The surface covered by the binder in this example is a stretch of β-sheet, with its adjoining loops, on a bacterial single-stranded DNA-binding protein. An exposed phenylalanine lies on the sheet among small and polar side chains, and lysines and arginines stand around the edges. The binder is a helical miniprotein of 93 residues.

Target sequence: MAGSFNKVILLGNLTRDVELKSTQSGQSVANIGLAVNRRWRTPDGEQREETTFIDCEAWGKTAEMIAQYFSKGRPVLLEGRLRLDTWQDKDSGQNRSKLKVLVENFSFVDSKPGAGGGGGGGGDSHGGASRPARPTRPQTQSEPGISEDDIPF

Starting binder sequence: SFEELDREAEREFRRLMGNDYDPDVMVFAGYAAYLRKLGYSEEEAVDMAVEAYNLFYPSEKEEKKLREILRKVLRSDRARKLYEEVMEEFLAQ

This is the structural model for those sequences.
């Protein structure tokens, strides 16, 4: 195979406030917990729900922006790739591994219609919805440490 | 508001757990409480929350202790009701 493709797109809610840290080299990193909910009906008509908890990691400006604009409970659209983290447990000496999502981009997500309160910035036709106050286009910026992109088709 | 509910739920979790308080377990205790609301049995809710925790934090907490914590939340009417509300607001965002 001439190439490979590794892409994840997730819409969910933050499980915790964003913890922004710095590496020894001074690079920003954020650990982001995401809960993704799924609802379906069984063949006999019962409704089911399942929540999947996904560990995500962002670097640099992306990490800083997510920490600035998002908090526990807030919805977000994340784009990224799967990365297998491996380490050796200091106590047992055993090799451990975990699949995480390396965040490459994010987008703001509007709340449900009517979820927000009264007016905010804007004209008298505000509608009063509590929506993200800062619309931005999706970021295309990649983290410096993730230059190993495949060519997807 | 979600923030006030979440703070109240955190205070109740601290009260219930004492020295066993672990903020990384809180969201999974909330998940278990929410599963109970959806009709899963206590045993089912605990099993599902433990599985989710272990996938997220592999090998970080002894499973027996984790189950004990989750059962404690589910068996406290106050904690369980608070976490049902928190999770409903959380998933409605």
């Amino acid at each position: 195979m001439a190439g490979s493709f590794n892409k994840v797109i997730l819409l969910g809610n933050l499980t915790r406030d964003v913890e922004l840290k710095s590496t020894q080299s001074g690079q920003s990193v954020a650990n982001i917990g995401l809960a993704v909910n799924r609802r379906w009906r069984t063949p006999d008509g019962e409704q089911r729900e399942e929540t999947t908890f996904i560990d995500c990691e962002a670097w640099g400006k992306t990490a800083e922006m997510i920490a600035q604009y998002f908090s526990k409970g807030r919805p977000v659209l994340l784009e990224g790739r799967l990365r297998l983290d491996t380490w050796q447990d200091k106590d047992s000496g055993q090799n451990r591994s975990k699949l995480k999502v390396l965040v490459e981009n994010f987008s703001f997500v509007d709340s449900k219609p009517g979820a927000g309160g009264g007016g905010g910035g804007g004209g008298d036709s505000h509608g009063g919805a509590s929506r993200p106050a800062r619309p931005t286009r999706p970021q295309t910026q990649s983290e410096p440490g993730i230059s190993e992109d495949d060519i997807p088709f | 508001s979600f923030e006030e509910l979440d703070r109240e739920a955190e205070r109740e979790f601290r009260r219930l757990m004492g020295n066993d308080y672990d903020p990384d377990v809180m969201v999974f205790a909330g998940y278990a409480a929410y599963l109970r609301k959806l009709g899963y049995s206590e045993e089912e809710a605990v099993d599902m929350a433990v599985e989710a925790y272990n996938l997220f934090y592999p090998s970080e907490k002894e499973e027996k202790k984790l189950r004990e914590i989750l059962r404690k939340v589910l068996r406290s009417d106050r904690a369980r009701k608070l976490y049902e509300e928190v999770m409903e607001e959380f998933l409605a965002q």

All structures and effects described here are predictions from a model, and none has been checked by experiment.

In the starting complex, helices 2 and 3 of the binder gather around the target's Phe53. Helix 1 meets the target's Lys72 and Gly73, while helix 5 lies across its Asn13, Ala35 and Asn37. Each round alters the parent, meaning the best design so far, and is judged against it.

Round 1 changes the binder's Asp6 to Gln, and predicted binding is greatly reduced. Asp6, in helix 1, rests against the target's Lys72 and forms a salt bridge with it. With glutamine, the model finds no reliable placement for the binder. Glutamine can accept a hydrogen bond but has no charge, so the loss of attraction to the lysine is a likely cause. Asp6 stays.

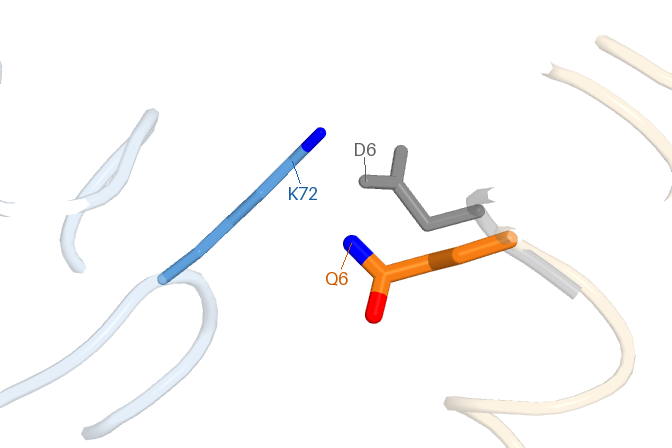
Asp6 to Gln beside the target's Lys72, with the old side chain in gray, the new one in orange and target residues in blue. The close-ups each come from a single predicted structure, whose polar contacts are dashed; the text counts only contacts that most of the models share.

Round 2 combines Tyr40 to Asp with Leu91 to Ile. The variant is expected to be a much weaker binder, and its position on the target becomes uncertain. In the parent, the loop residue Tyr40 has no lasting contact with the target, whereas Leu91 in helix 5 touches the target's Asn37. Isoleucine branches close to the backbone and may fit there less well, but the new aspartate could also disturb the binder. The two effects cannot be separated, and both substitutions are dropped.

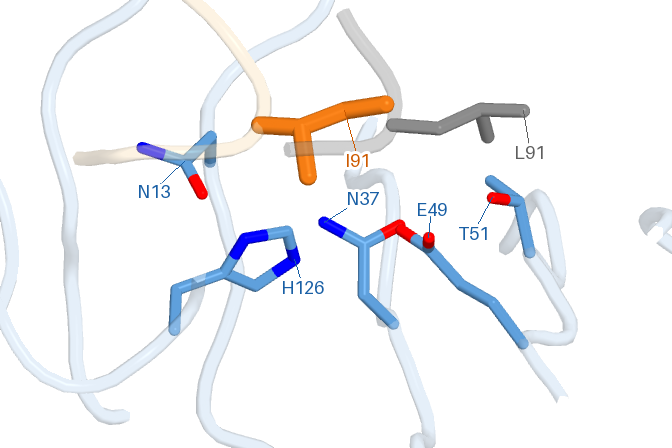
Leu91 to Ile, with the target's Asn13, Asn37, Glu49 and Thr51.

In round 3, Phe90 to Met gives a far better predicted binder. Phe90, in helix 5, lies against the target's Asn13, Leu14, Thr15, Ala35 and Gly73. Methionine retains only the packing on Asn13 and Gly73, along with a hydrogen bond from the binder's backbone to Asn13. The contacts alone do not explain the gain, although a slim, flexible chain may settle on this surface more easily than a rigid ring. The Met90 variant becomes the parent.

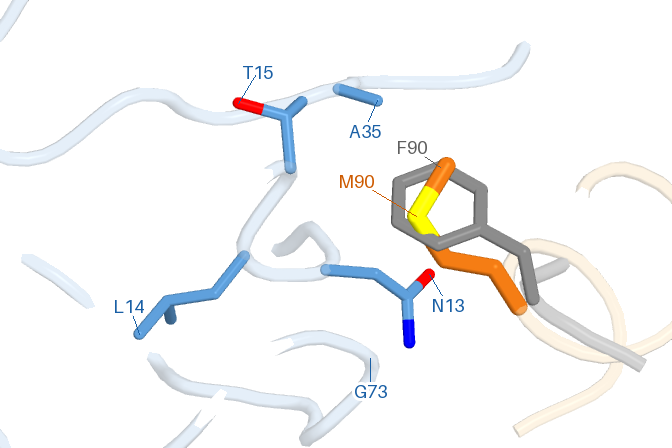
Phe90 to Met, with the target's Asn13, Leu14, Thr15, Ala35 and Gly73.

Round 4 takes Phe56 to Arg, which is expected to hurt. From helix 3, the phenylalanine covers the target's Arg16, Gly33, Phe53, Ile54 and Asp55. Arginine keeps the backbone hydrogen bond to the target's Lys98 and forms a salt bridge with Asp55, but it gives up the other packing and brings positive charge close to Lys98. Elsewhere, the binder's Asp24 gains a salt bridge to the target's Arg16, while its Glu3 loses one to Arg74 and its Met90 slips off Asn13. The new charge pairs apparently cannot replace the broad contact of the ring, and Phe56 is retained.

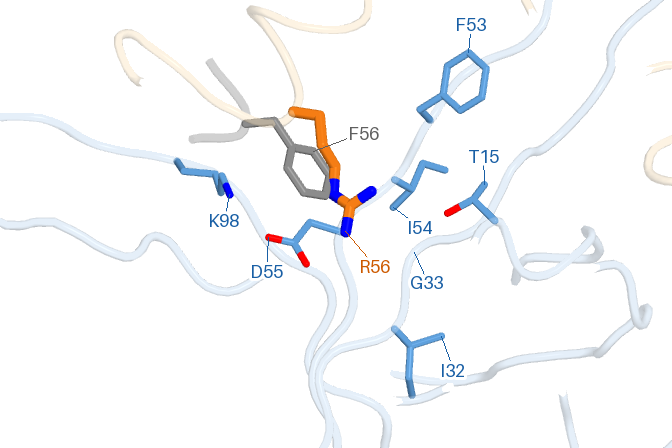
Phe56 to Arg, with the target's Gly33, Phe53, Ile54, Asp55 and Lys98.

Round 5 changes Gln93 to Thr, and predicted binding is essentially unchanged. In the parent, this terminal residue only brushes the target's Asn13, Gly73, Arg74, Pro75 and Lys112. Threonine makes a hydrogen bond to Asn13, but such a bond at an exposed chain end probably gains little over one to water. The parent keeps Gln93.

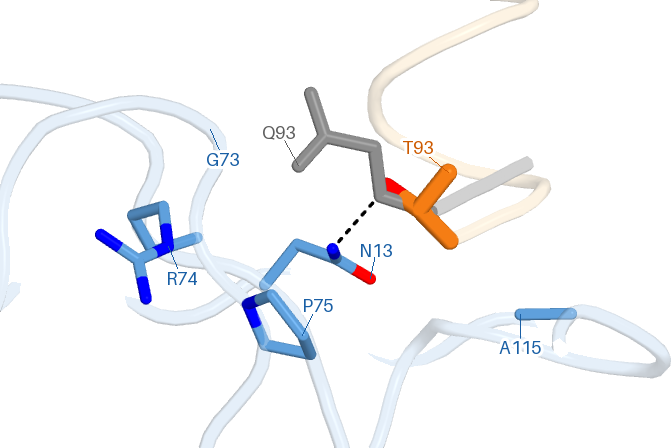
Gln93 to Thr, with the target's Asn13, Gly73, Arg74 and Pro75.

Glu3 to Thr and Phe28 to Tyr come together in round 6, and the pair is predicted to be very harmful. Threonine in helix 1 loses the salt bridge from Glu3 to the target's Arg74 and finds no steady partner. In helix 2, Tyr28 sits against the target's Phe53 just as Phe28 does. The missing salt bridge is the visible difference, but the added hydroxyl may also be costly beside a nonpolar contact. Neither substitution is kept.

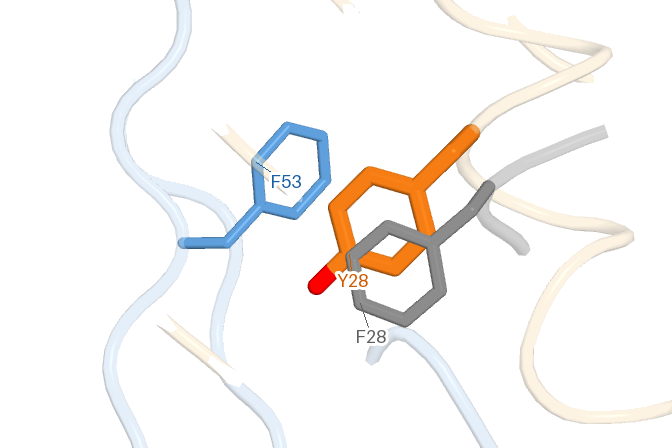
Phe28 to Tyr beside the target's Phe53.

Round 7 shortens Val27 to Ala, producing a poorer predicted binder. The valine, in helix 2, presses on the target's Thr15, whereas alanine hardly reaches either Thr15 or Phe53. The binder's Met87 picks up a contact with the target's Thr51, but this does not seem to make up for the space left by two missing methyl groups. Val27 remains.

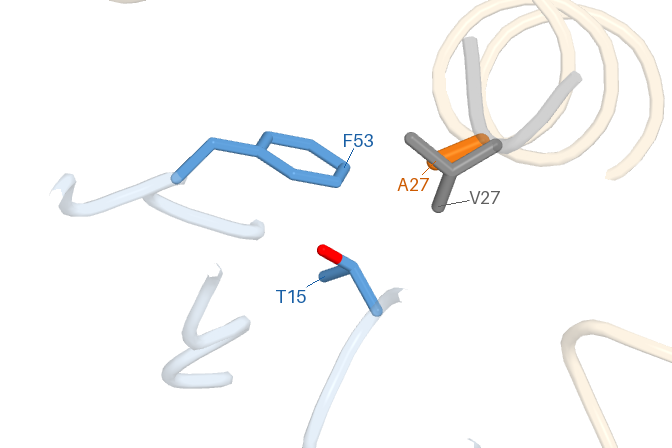
Val27 to Ala, with the target's Thr15 and Phe53.

In round 8, Phe2 to Asn is expected to hurt severely. The ring of Phe2, at the start of helix 1, lies on the target's Lys72 and Gly73. Lysine has a long hydrocarbon stem and glycine leaves the backbone exposed, so together they offer a good seat for a flat ring. A small, polar asparagine presumably cannot cover it, and the model no longer settles on a bound arrangement. The substitution is discarded.

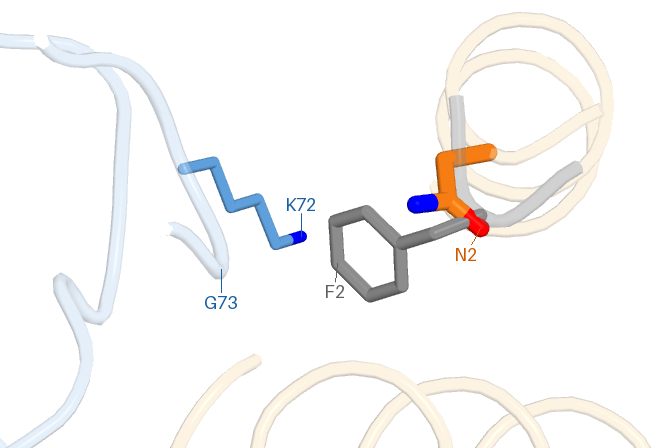
Phe2 to Asn, with the target's Lys72 and Gly73.

Round 9 changes Leu91 to Asp, and the result is expected to be a far weaker binder. Where leucine rests on the target's Asn37, the aspartate variant yields no dependable complex. A carboxylate is costly to pull out of water, and here it would also lie in the neighbourhood of the target's Glu49. Either could account for the loss, and the parent stands.

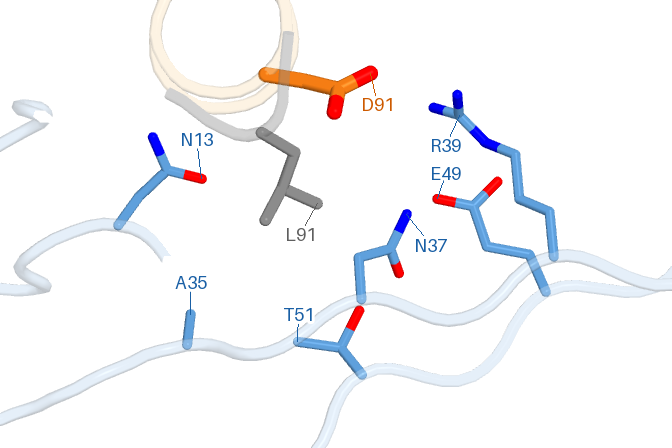
Leu91 to Asp laid onto the parent's pose, with the target's Asn37, Arg39, Glu49 and Thr51.

Round 10 changes the same residue, Leu91, to Tyr, which is predicted to be harmless but of no clear benefit. Tyrosine preserves the contact with the target's Asn37 and adds a hydrogen bond to Thr51. The binder's Val27 also reaches the target's Phe53, and its Gln93 bonds to the backbone of the target's Gly73. The site evidently has room for a ring, though the contacts leave it unclear why these additions bring no gain. Leu91 stays in the parent.

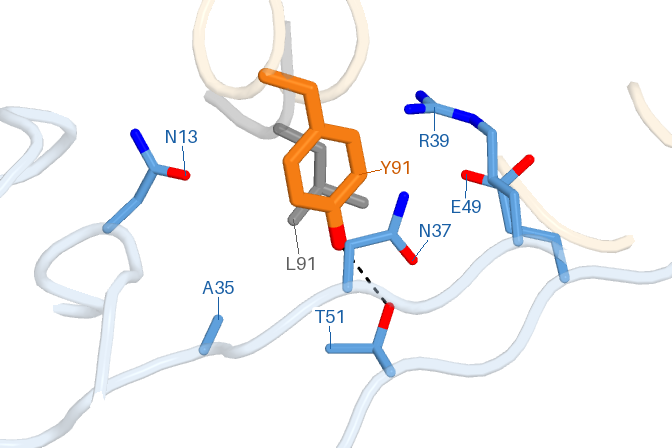
Leu91 to Tyr, with the target's Asn13, Ala35, Asn37 and Thr51.

With Met90 to Val in round 11, predicted binding is sharply reduced. Valine keeps the backbone hydrogen bond to the target's Asn13 but loses methionine's packing on Asn13 and Gly73. The neighbouring Leu91 also leaves the target's Asn37, although the binder's Val27 gains contact with Phe53. Valine is probably too short, and its branching is poorly suited to a helix. Read alongside round 3, this suggests that the position needs both reach and flexibility, and Met90 is retained.

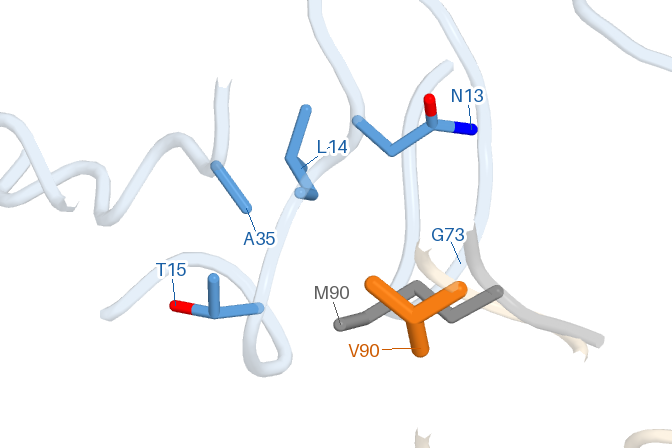
Met90 to Val, with the target's Asn13, Leu14, Thr15, Ala35 and Gly73.

Round 12 takes Leu91 to Phe, and this is expected to help. Like leucine, phenylalanine lies on the target's Asn37. As with tyrosine, the binder's Val27 gains the target's Phe53 and its Gln93 bonds to the Gly73 backbone. Since the two rings differ only by a hydroxyl, one reading is that the ring improves the fit, while removing water from tyrosine's hydroxyl costs more than its bond to Thr51 repays. Phe91 joins Met90 in the new parent.

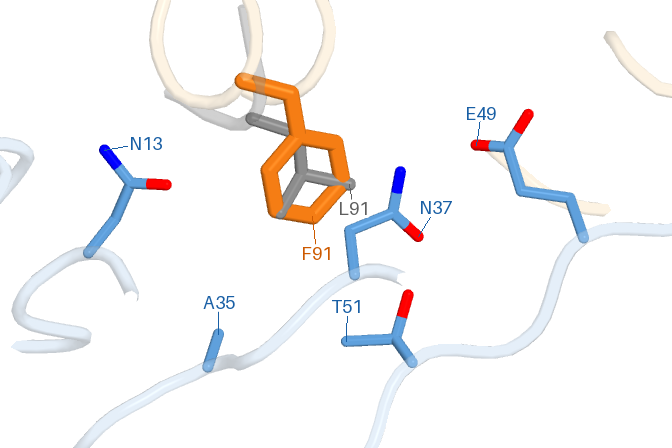
Leu91 to Phe, with the target's Asn13, Ala35, Asn37 and Thr51.

Round 13 pairs Tyr34 to Leu with Phe91 to Met, giving a much poorer predicted binder. Tyr34, in helix 2, lies against the target's Glu49 and hydrogen bonds to both Glu49 and Arg39. Leucine can make neither bond and only grazes the glutamate. Met91 still touches the target's Asn37, but the binder shifts and its Gln93 loses the bond to Gly73. Losing tyrosine's polar contacts is a plausible cause, yet the ring at position 91 is lost at the same time. Both substitutions are set aside.

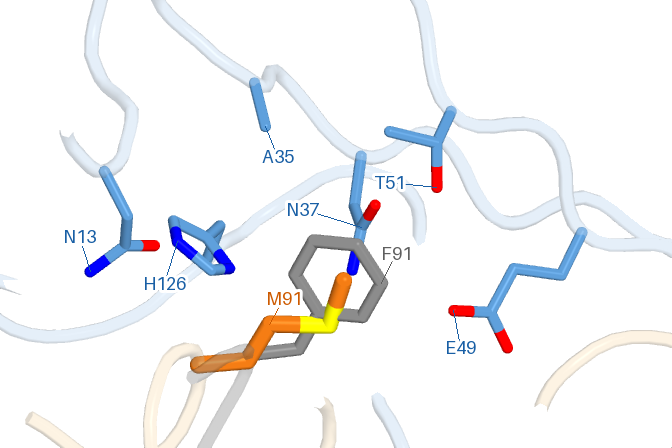
Phe91 to Met, with the target's Asn13, Ala35, Asn37, Glu49 and Thr51.

Round 14 introduces Met26 to Glu and Ser59 to Gly, and predicted binding is improved. Met26, in helix 2, scarcely meets the target's Lys72, whereas glutamate forms a salt bridge with it. In the loop after helix 3, glycine gives up the hydrogen bond from Ser59 to the target's Arg96 and makes only slight contact with Asp89 and Arg96. The extra salt bridge is an appealing explanation, but glycine may also let the loop relax, and neither change is examined alone. Both are carried into the parent.

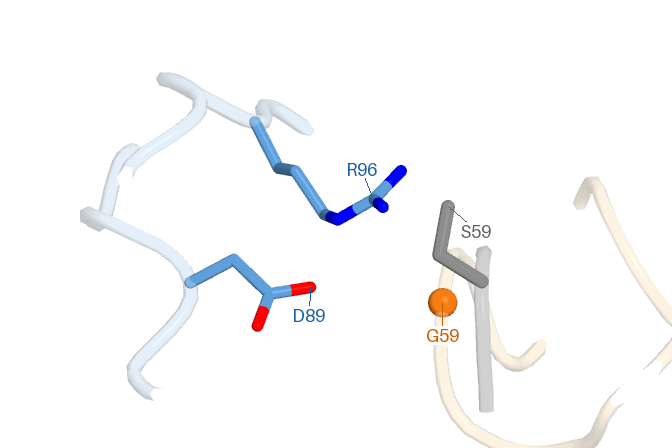
Ser59 to Gly, with the target's Asp89 and Arg96.

In round 15, Val27 to Tyr is made together with Tyr31 to Glu. The combination is predicted to be highly harmful, and the binder has no well-defined position on the target. In the parent, these helix 2 residues both touch the target's Phe53, with Val27 also on Thr15 and Tyr31 on Thr51. Tyrosine may be too bulky for the valine's space, and glutamate replaces an aromatic contact with a charge. Either could be responsible, and neither is adopted.

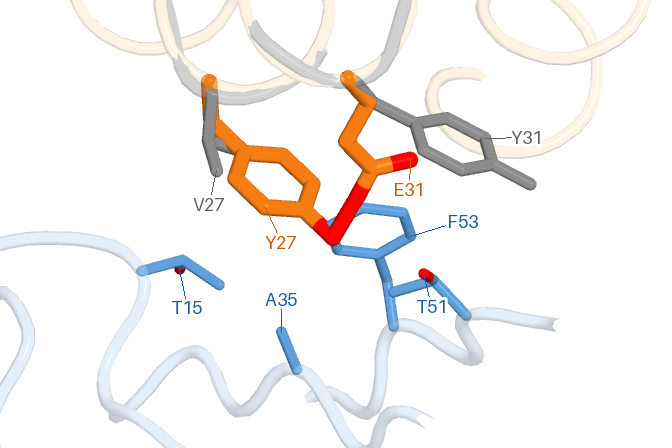
Val27 to Tyr and Tyr31 to Glu laid onto the parent's pose, with the target's Thr15, Ala35, Thr51 and Phe53.

The best design is therefore the one from round 14, carrying Met26 to Glu, Ser59 to Gly, Phe90 to Met and Leu91 to Phe. It is expected to be a much stronger binder than the starting design, and its interface is modelled with confidence.

Final binder sequence: SFEELDREAEREFRRLMGNDYDPDVEVFAGYAAYLRKLGYSEEEAVDMAVEAYNLFYPGEKEEKKLREILRKVLRSDRARKLYEEVMEEMFAQ

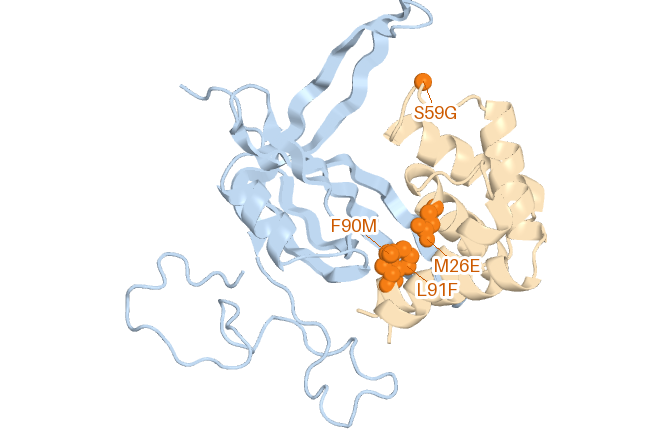
The final complex, with the target in pale blue, the binder in pale orange and the side chains that differ from the start as orange spheres.

The predictions favor a binder that surrounds the target's Phe53 with nonpolar and aromatic side chains, here Val27, Phe28, Tyr31, Ala52 and Phe56. They also favor a ring at binder position 2 over the target's Lys72 and Gly73, and an acid at position 6 to pair with that lysine. The binder's Glu3, Asp24 and Glu26 extend this charge pairing to the target's Arg74, Arg16 and Lys72, and its Tyr34 bonds to Arg39 and Glu49, although the separate worth of these contacts is unresolved. In helix 5, the preferred side chains are a long, flexible methionine at position 90 and a phenylalanine at 91, against the target's Asn13 and Asn37 respectively.

The same predictions argue against shortening the side chain at binder position 27 or 90, removing the ring at 2 or the charge at 6, and placing arginine at 56 or aspartate at 91. An added hydrogen bond at 91 or 93 brings no predicted gain, so on this surface the fit of a side chain appears to be a better guide than the number of contacts it makes.